# Edits at a Charged Helical Site: A Minibinder against a MarR-Family Regulator

The target is a DNA-binding transcriptional regulator of the MarR family, from Bacillota. The binder is an 88-residue minibinder.

Target sequence: MKADNTISKISRIKEYTNKLIVEELINRGYNGLAPSHGDIIAALLKKGEMTKTEISNSICRDRSTVTVLVRKLNELGYLSTRTNEEDSRYSMVFLTEKGKELKEDFIEISEKLYSIQYIGMTEEQIKSFKDGLEMVYDNFKKNNL

Starting design: QVSFKRVMKAFGGISADDFNELLDEEAKKRGGKPLSREEYKEILEKFVKNVGKELESDDPEANKDLAEVKELMLANAEEFYQEYLAQQ

Predicted complex (target, then binder):
Amino acid sequence: MKADNTISKISRIKEYTNKLIVEELINRGYNGLAPSHGDIIAALLKKGEMTKTEISNSICRDRSTVTVLVRKLNELGYLSTRTNEEDSRYSMVFLTEKGKELKEDFIEISEKLYSIQYIGMTEEQIKSFKDGLEMVYDNFKKNNL
Amino acid sequence: QVSFKRVMKAFGGISADDFNELLDEEAKKRGGKPLSREEYKEILEKFVKNVGKELESDDPEANKDLAEVKELMLANAEEFYQEYLAQQ
Repeated sequence: MKADNTISKISRIKEYTNKLIVEELINRGYNGLAPSHGDIIAALLKKGEMTKTEISNSICRDRSTVTVLVRKLNELGYLSTRTNEEDSRYSMVFLTEKGKELKEDFIEISEKLYSIQYIGMTEEQIKSFKDGLEMVYDNFKKNNL
Repeated sequence: QVSFKRVMKAFGGISADDFNELLDEEAKKRGGKPLSREEYKEILEKFVKNVGKELESDDPEANKDLAEVKELMLANAEEFYQEYLAQQ
């Protein structure tokens, strides 16, 4: 094995961010929400409404997993669905009024993560990091992993 | 009776409509024709694996029940595919 700890660091970063997100959600009274639920809410706050496939691509989770996450958020009353106007076989996912009320909390959590994540990096370094990460992600996705 | 609907409900309360939407999306990616037997079974198998993983808990009895439902879904894949074909 090469002496490259990039994947190990990515895994550890994921652990650190998940811990922070869960702690923030609990401290704010959202004991039933996992980080991936938060990712869906954040995506919907930004885009308004999305198909489940769009959500899958946005949060980098398998399409079938998104089915479970959306169902849980629907049960909790944070989101709802409606028939897609262009093709009635598909549904659009959107936030309820209850879901929209999380906006301020989610902005604050996101800002806290962002303030830690890029400490000491220039805008150019941040862009290069994001571009490189996207390429690595695409390489694994395209190689049927 | 629609044994698919009952088995899917036992699988974490996920509706048959949610799975059918996934099937329609997969068919669309493949040119819009009804899925082949092999394609259907591959999609079902992946669905059972991924959703099952998300439904796992720290309760051993619930995980045992989950494992039984997963096995039931996979064991009946051919019957589910025939039901799918009949609806196309």

Every structure here, and every effect on binding, is a computed prediction and not a laboratory measurement.

## The site

The target offers a mostly helical surface. Its helices contribute Lys52, Thr53, Arg63, Ser64, Thr65, Thr67, Val68, Leu69, Arg71 and Glu75; a strand adds Ser91, and loops add Ala34, Arg61, Asp62, Asp87, Arg89 and Tyr90. Basic side chains are plentiful, with small polar and greasy patches between them.

The starting binder meets this surface with a loop and two helices. In the loop, the backbones of Gly12 and Gly13 hydrogen-bond to the target's Arg71. On helix 2, Asp18 and Glu21 form salt bridges with the target's Lys52, and Glu25 forms one with its Arg63. On helix 3, Lys46 pairs with the target's Asp62 and Glu54 with its Arg61, while Asn50 hydrogen-bonds to Asp62 and Ser64.

Each mutant below is built from the running best, which at first is the starting design.

## E54D

The swap falls on binder helix 3. Glu54 forms a salt bridge with the target's Arg61 and packs against its Thr65 and Val68. Asp keeps the negative charge on a side chain one carbon shorter.

Computationally, the binder carrying E54D binds far less favorably than the running best, which is kept. The model finds no placement it trusts, so no new contacts can be read. Charge alone seems not to be enough; the shorter side chain probably cannot serve both the arginine and the neighboring packing.

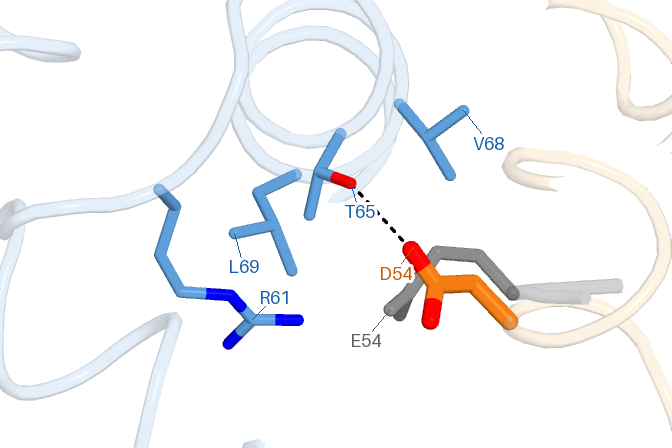
Position 54 with E54D, old side chain gray, new one orange, and the target's Arg61, Thr65, Val68 and Leu69 blue. The close-ups each come from a single predicted structure, whose polar contacts are dashed; the text follows the consensus of the predictions, so the two can differ.

## G13A and E21H

Gly13, in the binder's loop, gives a backbone hydrogen bond to the target's Arg71. Glu21, on helix 2, forms a salt bridge with the target's Lys52, packs on Tyr90, and hydrogen-bonds through its side chain to the backbone of Ser91.

Once G13A and E21H are introduced, the predicted interaction between binder and target weakens greatly, and the running best is unchanged. The mutant has no reliable predicted pose. Losing the acid that faces Lys52 is a likely cause, but the pair does not separate the two swaps.

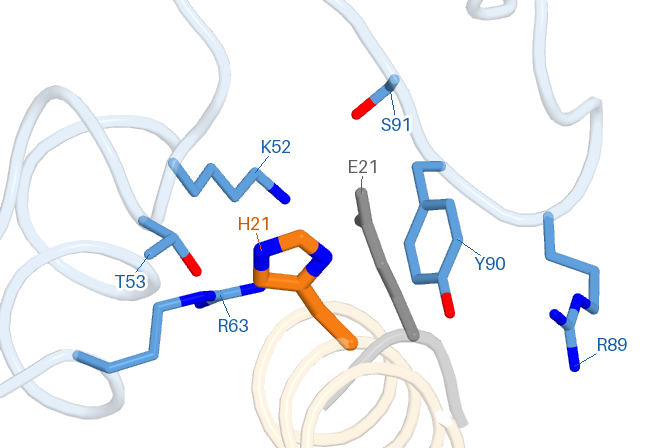
E21H laid onto the earlier design's pose, with the target's Lys52, Thr53, Arg63, Arg89, Tyr90 and Ser91.

## K28E and E54R

Lys28, on binder helix 2, only grazes the target's Tyr90. Glu54, on helix 3, holds its salt bridge with Arg61 and its packing on Thr65 and Val68. Both swaps reverse a charge.

On the matter of K28E and E54R, predicted binding suffers badly, and the mutant is set aside. Its pose is too uncertain to interpret. An arginine at 54 would place like charge near the target's Arg61, a plausible reason for the loss; what K28E contributes is unknown.

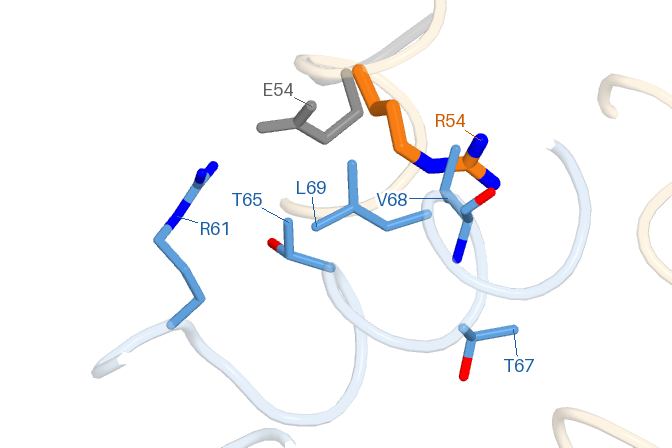
E54R laid onto the earlier design's pose, with the target's Arg61, Thr65, Thr67, Val68 and Leu69.

## D24K and F47Q

Asp24, on binder helix 2, packs on the target's Tyr90 and hydrogen-bonds to it through its backbone. Phe47, on helix 3, packs on the target's Ser64.

Carrying D24K and F47Q, the binder forms a predicted interaction with the target that is much weaker than that of the running best, which stays in place. No dependable contacts emerge. Lysine brings positive charge toward Arg89, and glutamine gives up an aromatic ring; either could matter, and the pair cannot say which.

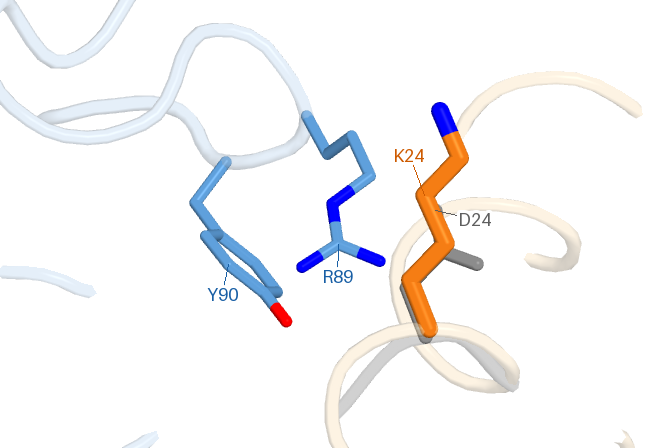
D24K laid onto the earlier design's pose, with the target's Arg89 and Tyr90.

## G12S and E21R

Gly12, in the binder's loop, hydrogen-bonds through its backbone to the target's Arg71. Glu21 is again the residue on helix 2 that bridges to Lys52, packs on Tyr90 and reaches the backbone of Ser91.

G12S and E21R together render the binder far less potent, by prediction, at binding the target. The running best carries on, and the mutant's placement cannot be trusted. Arginine at 21 would set positive charge against Lys52, a likely penalty, though G12S may share the blame.

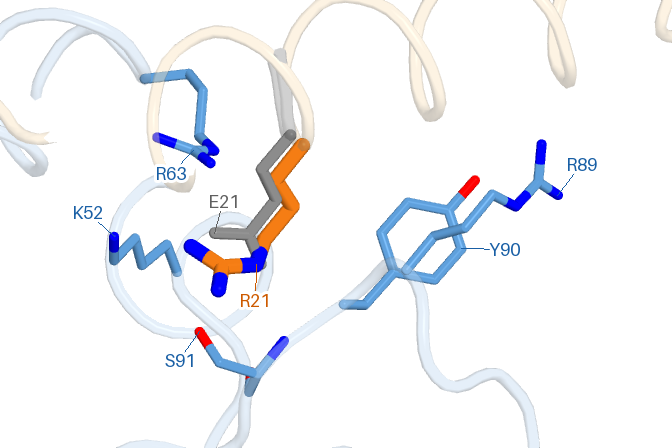
E21R laid onto the earlier design's pose, with the target's Lys52, Arg63, Arg89, Tyr90 and Ser91.

## D24L

This mutant changes position 24 alone. Asp24 packs on the target's Tyr90 and gives it a backbone hydrogen bond, but its acidic group forms no salt bridge.

Once the D24L variant is adopted, the binder is predicted to bind the target about as before, so the running best keeps Asp24. Leu24 packs on both Arg89 and Tyr90, while the backbone hydrogen bond is no longer seen. The added packing may offset that loss.

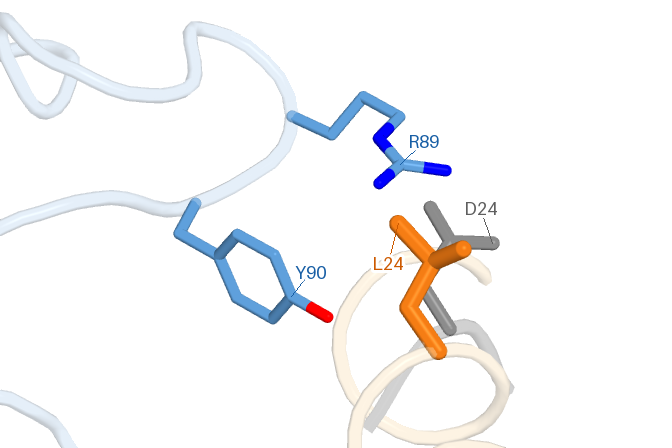
Position 24 with D24L, beside the target's Arg89 and Tyr90.

## D24E and V48I

Asp24 still packs on the target's Tyr90 with its backbone hydrogen bond in place. Val48, on binder helix 3, has no steady contact with the target.

Computationally, the binder carrying D24E and V48I binds comparably to the running best, and neither swap is carried forward. Glu24 packs on Arg89 and Tyr90 and gains a salt bridge with Arg89, while the binder's Ile14 now packs on Thr67. Ile48 touches the target no more than Val48 did. The contacts do not explain why the new salt bridge brings no predicted gain.

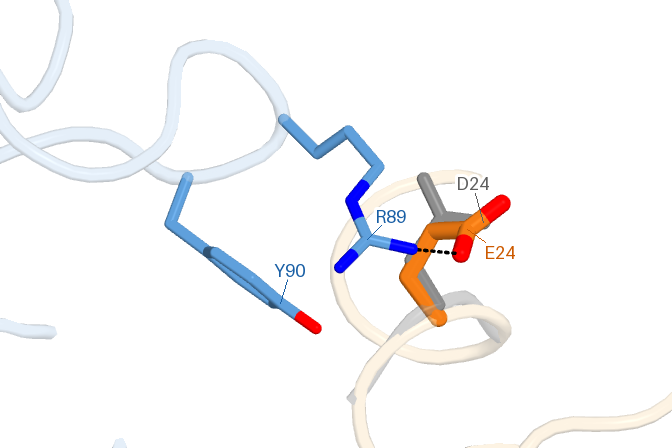
Position 24 with D24E, beside the target's Arg89 and Tyr90.

## D24A and K28D

Both positions lie on binder helix 2. Asp24 has its packing and backbone hydrogen bond to the target's Tyr90; Lys28 only brushes that tyrosine.

Once D24A and K28D are introduced, the predicted interaction between binder and target strengthens, and this mutant becomes the running best. Ala24 packs on Arg89. Asp28 forms a salt bridge with Arg89 and a hydrogen bond to Tyr90, despite sitting close to the like-charged Asp87. Trading a basic residue for an acidic one beside Arg89 is the likelier source of the gain, but the swaps are not tested apart.

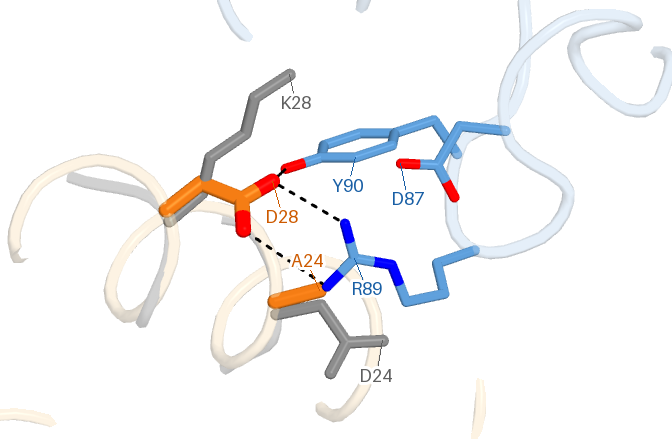
D24A and K28D, with the target's Asp87, Arg89 and Tyr90.

## E25K and V51L

Glu25, on binder helix 2, hydrogen-bonds to the target's Thr53, forms a salt bridge with Arg63, and packs on Arg63 and Tyr90. Val51, on helix 3, packs on Ser64 and Val68.

On the matter of E25K and V51L, predicted binding suffers severely, and the running best is retained. The model offers no pose worth reading. Lysine at 25 would face Arg63 with like charge, a reasonable suspect, but the effect of V51L is not isolated.

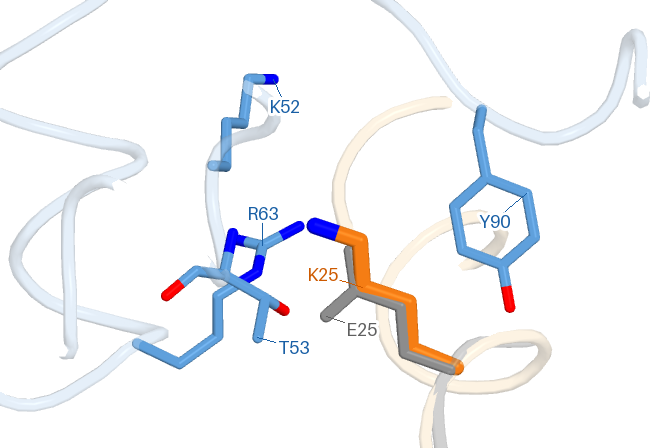
E25K laid onto the earlier design's pose, with the target's Lys52, Thr53, Arg63 and Tyr90.

## E21D

Here Glu21 is swapped alone. In the running best it forms a salt bridge with the target's Lys52, packs on Tyr90, and hydrogen-bonds to Ser91, including its backbone.

Carrying E21D, the binder forms a predicted interaction with the target that is far weaker than that of the running best, which remains Glu21. No confident arrangement survives. As Asp keeps the charge, the missing length is the probable fault.

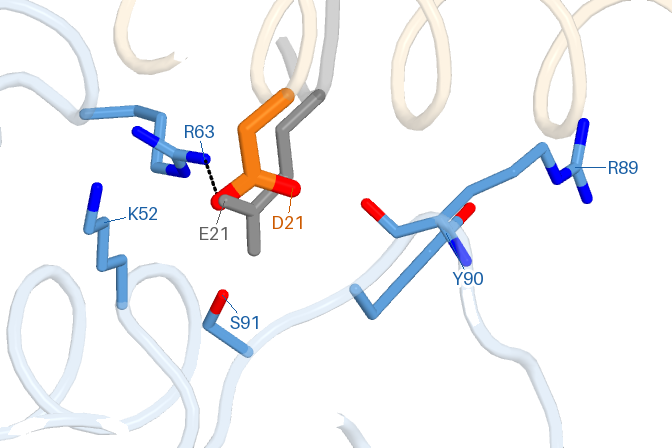
Position 21 with E21D, and the target's Lys52, Arg63, Arg89, Tyr90 and Ser91.

## E21L and E25F

These helix 2 swaps remove two acids. Glu21 serves the target's Lys52, Tyr90 and Ser91; Glu25 serves Thr53, Arg63 and Tyr90.

E21L and E25F together render the binder much less potent, by prediction, at binding the target, and the mutant is dropped. Its contacts cannot be assigned. Neither new side chain can form a salt bridge or a side-chain hydrogen bond, which probably leaves the target's polar groups unanswered. How much E25F costs is unclear.

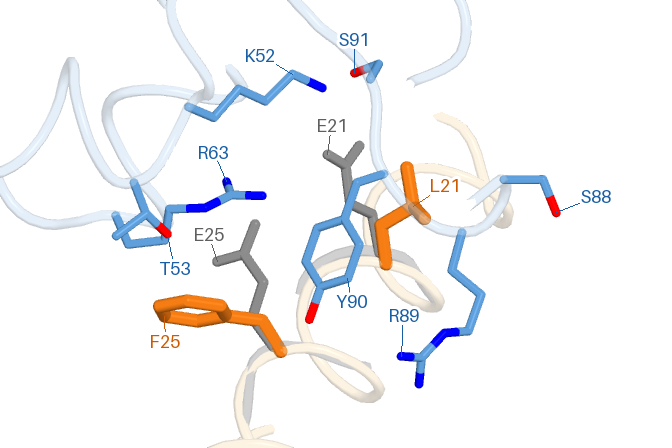
E21L and E25F laid onto the earlier design's pose, with the target's Lys52, Thr53, Arg63, Ser88, Arg89, Tyr90 and Ser91.

## I14T and D28E

Ile14, in the binder's loop, lightly touches the target's Thr67, Val68 and Arg71. Asp28, on helix 2, has its salt bridge with Arg89, its hydrogen bond to Tyr90, and its uneasy closeness to Asp87.

Once the I14T and D28E variant is adopted, the binder is predicted to bind the target far more loosely, and the running best holds. The pose is lost. Threonine is less greasy than isoleucine and glutamate is longer than aspartate; the contacts do not show which change matters.

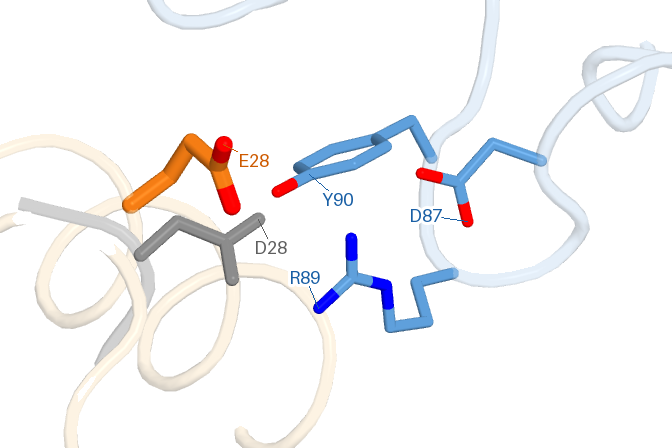
Position 28 with D28E, beside the target's Asp87, Arg89 and Tyr90.

## E21S and V51E

Glu21 keeps its contacts with the target's Lys52, Tyr90 and Ser91. Val51, on binder helix 3, packs on Ser64 and Val68.

Computationally, the binder carrying E21S and V51E binds far less favorably than the running best, which is kept. No trustworthy interface forms. Serine is short and uncharged, so it cannot replace the salt bridge to Lys52; an acid at 51 may also disturb the packing near Val68, though this is untested by itself.

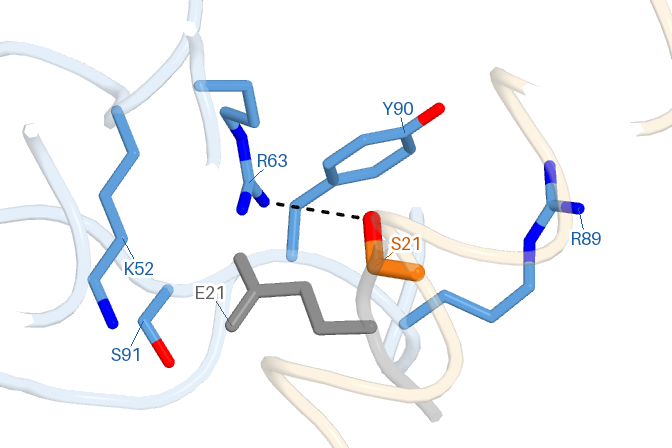
Position 21 with E21S, and the target's Lys52, Arg63, Arg89, Tyr90 and Ser91.

## E21N

This single swap returns to Glu21, with its salt bridge to the target's Lys52, packing on Tyr90 and hydrogen bonds to Ser91. Asparagine can still hydrogen-bond, but it is shorter and neutral.

Once E21N is introduced, the predicted interaction between binder and target weakens drastically, and the running best is unaltered. The binder's placement is again unresolved. Polarity without the charge and length of glutamate appears insufficient.

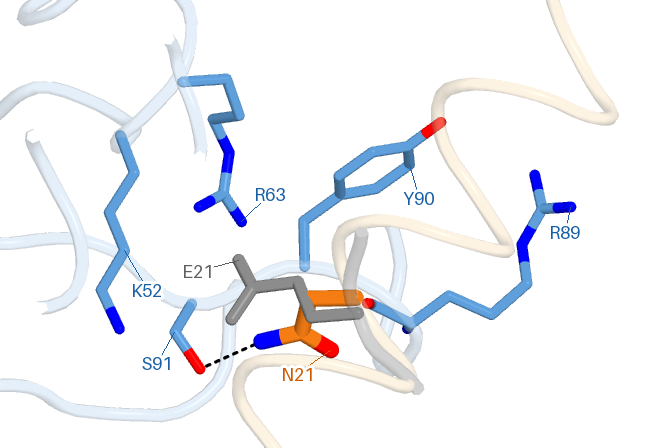
Position 21 with E21N, and the target's Lys52, Arg63, Arg89, Tyr90 and Ser91.

## F4L and E25W

Phe4, on binder helix 1, has no steady contact with the target. Glu25, on helix 2, hydrogen-bonds to Thr53, bridges to Arg63, and packs on Arg63 and Tyr90.

On the matter of F4L and E25W, predicted binding improves, and both swaps enter the running best. Trp25 loses the salt bridge but keeps the hydrogen bond to Thr53 and the packing on Arg63 and Tyr90, and its backbone hydrogen-bonds to Tyr90. Nearby, Ile14 now packs on Val68, Glu21 on Lys52 and Leu22 on Ser64, while Phe47 and Val51 lose their packing on Ser64. Tryptophan's broad aromatic surface may explain the gain. Leu4 still makes no steady contact, but its share is not isolated.

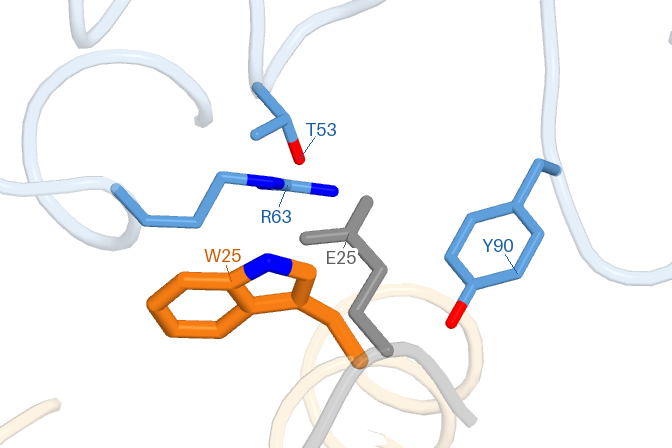
Position 25 with E25W, and the target's Thr53, Arg63 and Tyr90.

## I14V and E21P

Ile14, in the binder's loop, packs on the target's Val68 and Arg71. Glu21 now forms salt bridges with both Lys52 and Arg63, packs on Lys52 and Tyr90, and hydrogen-bonds to Ser91, including its backbone.

Carrying I14V and E21P, the binder forms a predicted interaction with the target that is far weaker than that of the running best, which persists. The model cannot settle the complex. Proline has no charge and tends to disrupt helices, so it is the likelier culprit, though I14V is not tested alone.

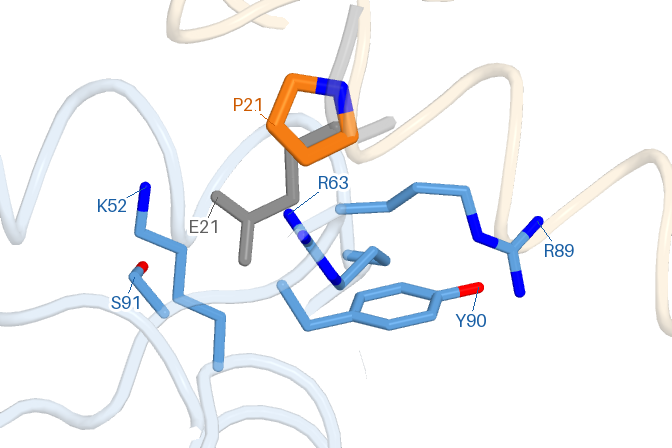
E21P laid onto the earlier design's pose, with the target's Lys52, Arg63, Arg89, Tyr90 and Ser91.

## L22F

Leu22, on binder helix 2, packs on the target's Arg63 and Ser64. The swap replaces it with a larger, aromatic side chain.

L22F renders the binder more potent, by prediction, at binding the target, and Phe22 joins the running best. It packs on the same two residues. Elsewhere in the binder, Ile14 gains packing on Thr67, Asp18 a salt bridge with Arg71, and Phe47 packing on Ser64. A larger nonpolar surface at 22 probably helps the two surfaces fit.

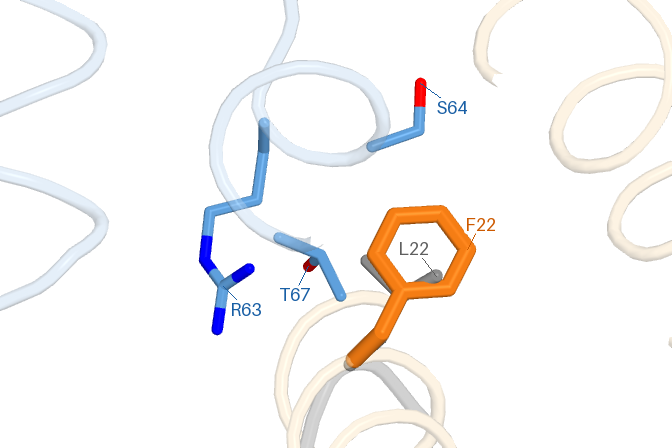
Position 22 with L22F, and the target's Arg63, Ser64 and Thr67.

## G12Y and F22N

Gly12, in the binder's loop, skims the target's Val68, Arg71 and Glu75. Phe22, on helix 2, packs on Arg63 and Ser64.

Once the G12Y and F22N variant is adopted, the binder is predicted to bind the target much more loosely, and the running best stays. This time a pose can be read. Tyr12 has no steady contact, and Asn22 only grazes Arg63 and Ser64. Phe47 no longer packs on Thr67, nor Val51 on Ser64, although Ile14 gains packing on Arg71, Asp18 on Thr67 and Glu21 on Arg63. Small, polar asparagine likely gives up useful packing, but G12Y may contribute.

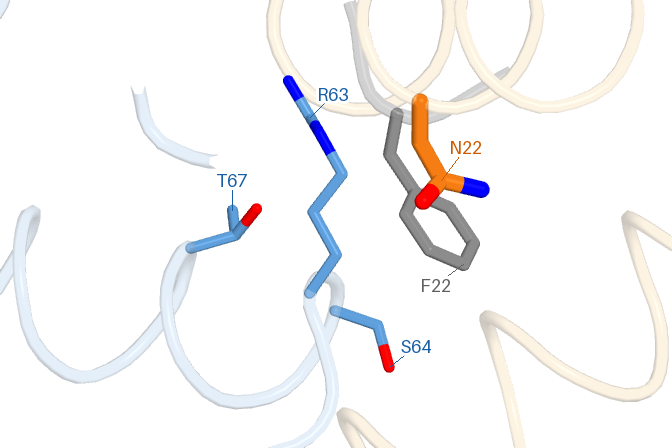
Position 22 with F22N, and the target's Arg63, Ser64 and Thr67.

## F22L and F47H

Phe22 packs on the target's Arg63 and Ser64. Phe47, on binder helix 3, packs on Ser64 and Thr67. F22L restores the leucine that preceded L22F.

Computationally, the binder carrying F22L and F47H binds far less favorably than the running best, which is retained. Leu22 packs only on Arg63; His47 packs on Ser64 and hydrogen-bonds to it, but leaves Thr67. Ile14 loses Val68, Asp18 exchanges its Arg71 salt bridge for one with Arg63 and hydrogen-bonds to Thr67, and Glu21 stops packing on Lys52. Since L22F alone brought a more modest predicted gain, undoing it should not account for the whole drop. F47H probably costs binding too, perhaps because histidine is more polar than phenylalanine.

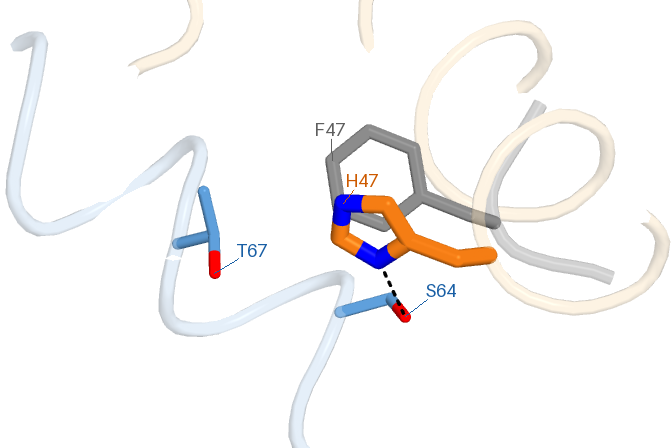
Position 47 with F47H, and the target's Ser64 and Thr67.

## The final design

The best design overall is the L22F mutant, which carries F4L, L22F, D24A, E25W and K28D relative to the start. It is predicted to bind far better than the starting design, with a confidently modelled interface.

Final design: QVSLKRVMKAFGGISADDFNEFLAWEADKRGGKPLSREEYKEILEKFVKNVGKELESDDPEANKDLAEVKELMLANAEEFYQEYLAQQ

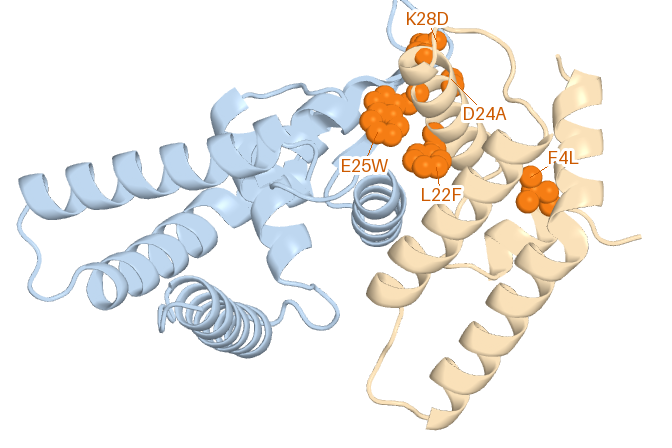
The whole final complex, target pale blue and binder pale orange, with side chains that differ from the start shown as orange spheres.

## What this target wants from a binder

The predictions favor a helix 2 that answers the target's basic residues with well-placed acids. Position 21 is the clearest case: it wants glutamate, facing Lys52, Arg63 and Ser91. Aspartate and asparagine each fail there alone, and histidine, arginine, leucine, serine and proline all fail in company. Position 54, on helix 3, likewise favors glutamate toward Arg61; even aspartate is too little. Asp18, which bridges to Lys52 and Arg71, and Asn50, which hydrogen-bonds to Asp62 and Ser64, look useful but were never swapped.

Aspartate at 28 suits Arg89 and Tyr90, though its benefit was seen only alongside D24A, and glutamate there failed only alongside I14T. Position 24 is forgiving: leucine alone changes little, and alanine and glutamate appear in mutants that hold or gain. Lysine there is doubtful.

Between the charges, the predictions favor broad nonpolar surface. Phenylalanine at 22 beats leucine against Arg63 and Ser64, and tryptophan at 25 is promising beside Thr53, Arg63 and Tyr90, with F4L as an untested partner. Phenylalanine at 47 appears worth keeping against Ser64 and Thr67. Ile14 and Val51 add packing around Val68, but their swaps were never tested alone, and the same holds for the loop glycines 12 and 13.

What to avoid, then, is positive charge facing the target's lysine and arginines, shortened acids at 21 and 54, and small polar side chains where an aromatic ring can pack.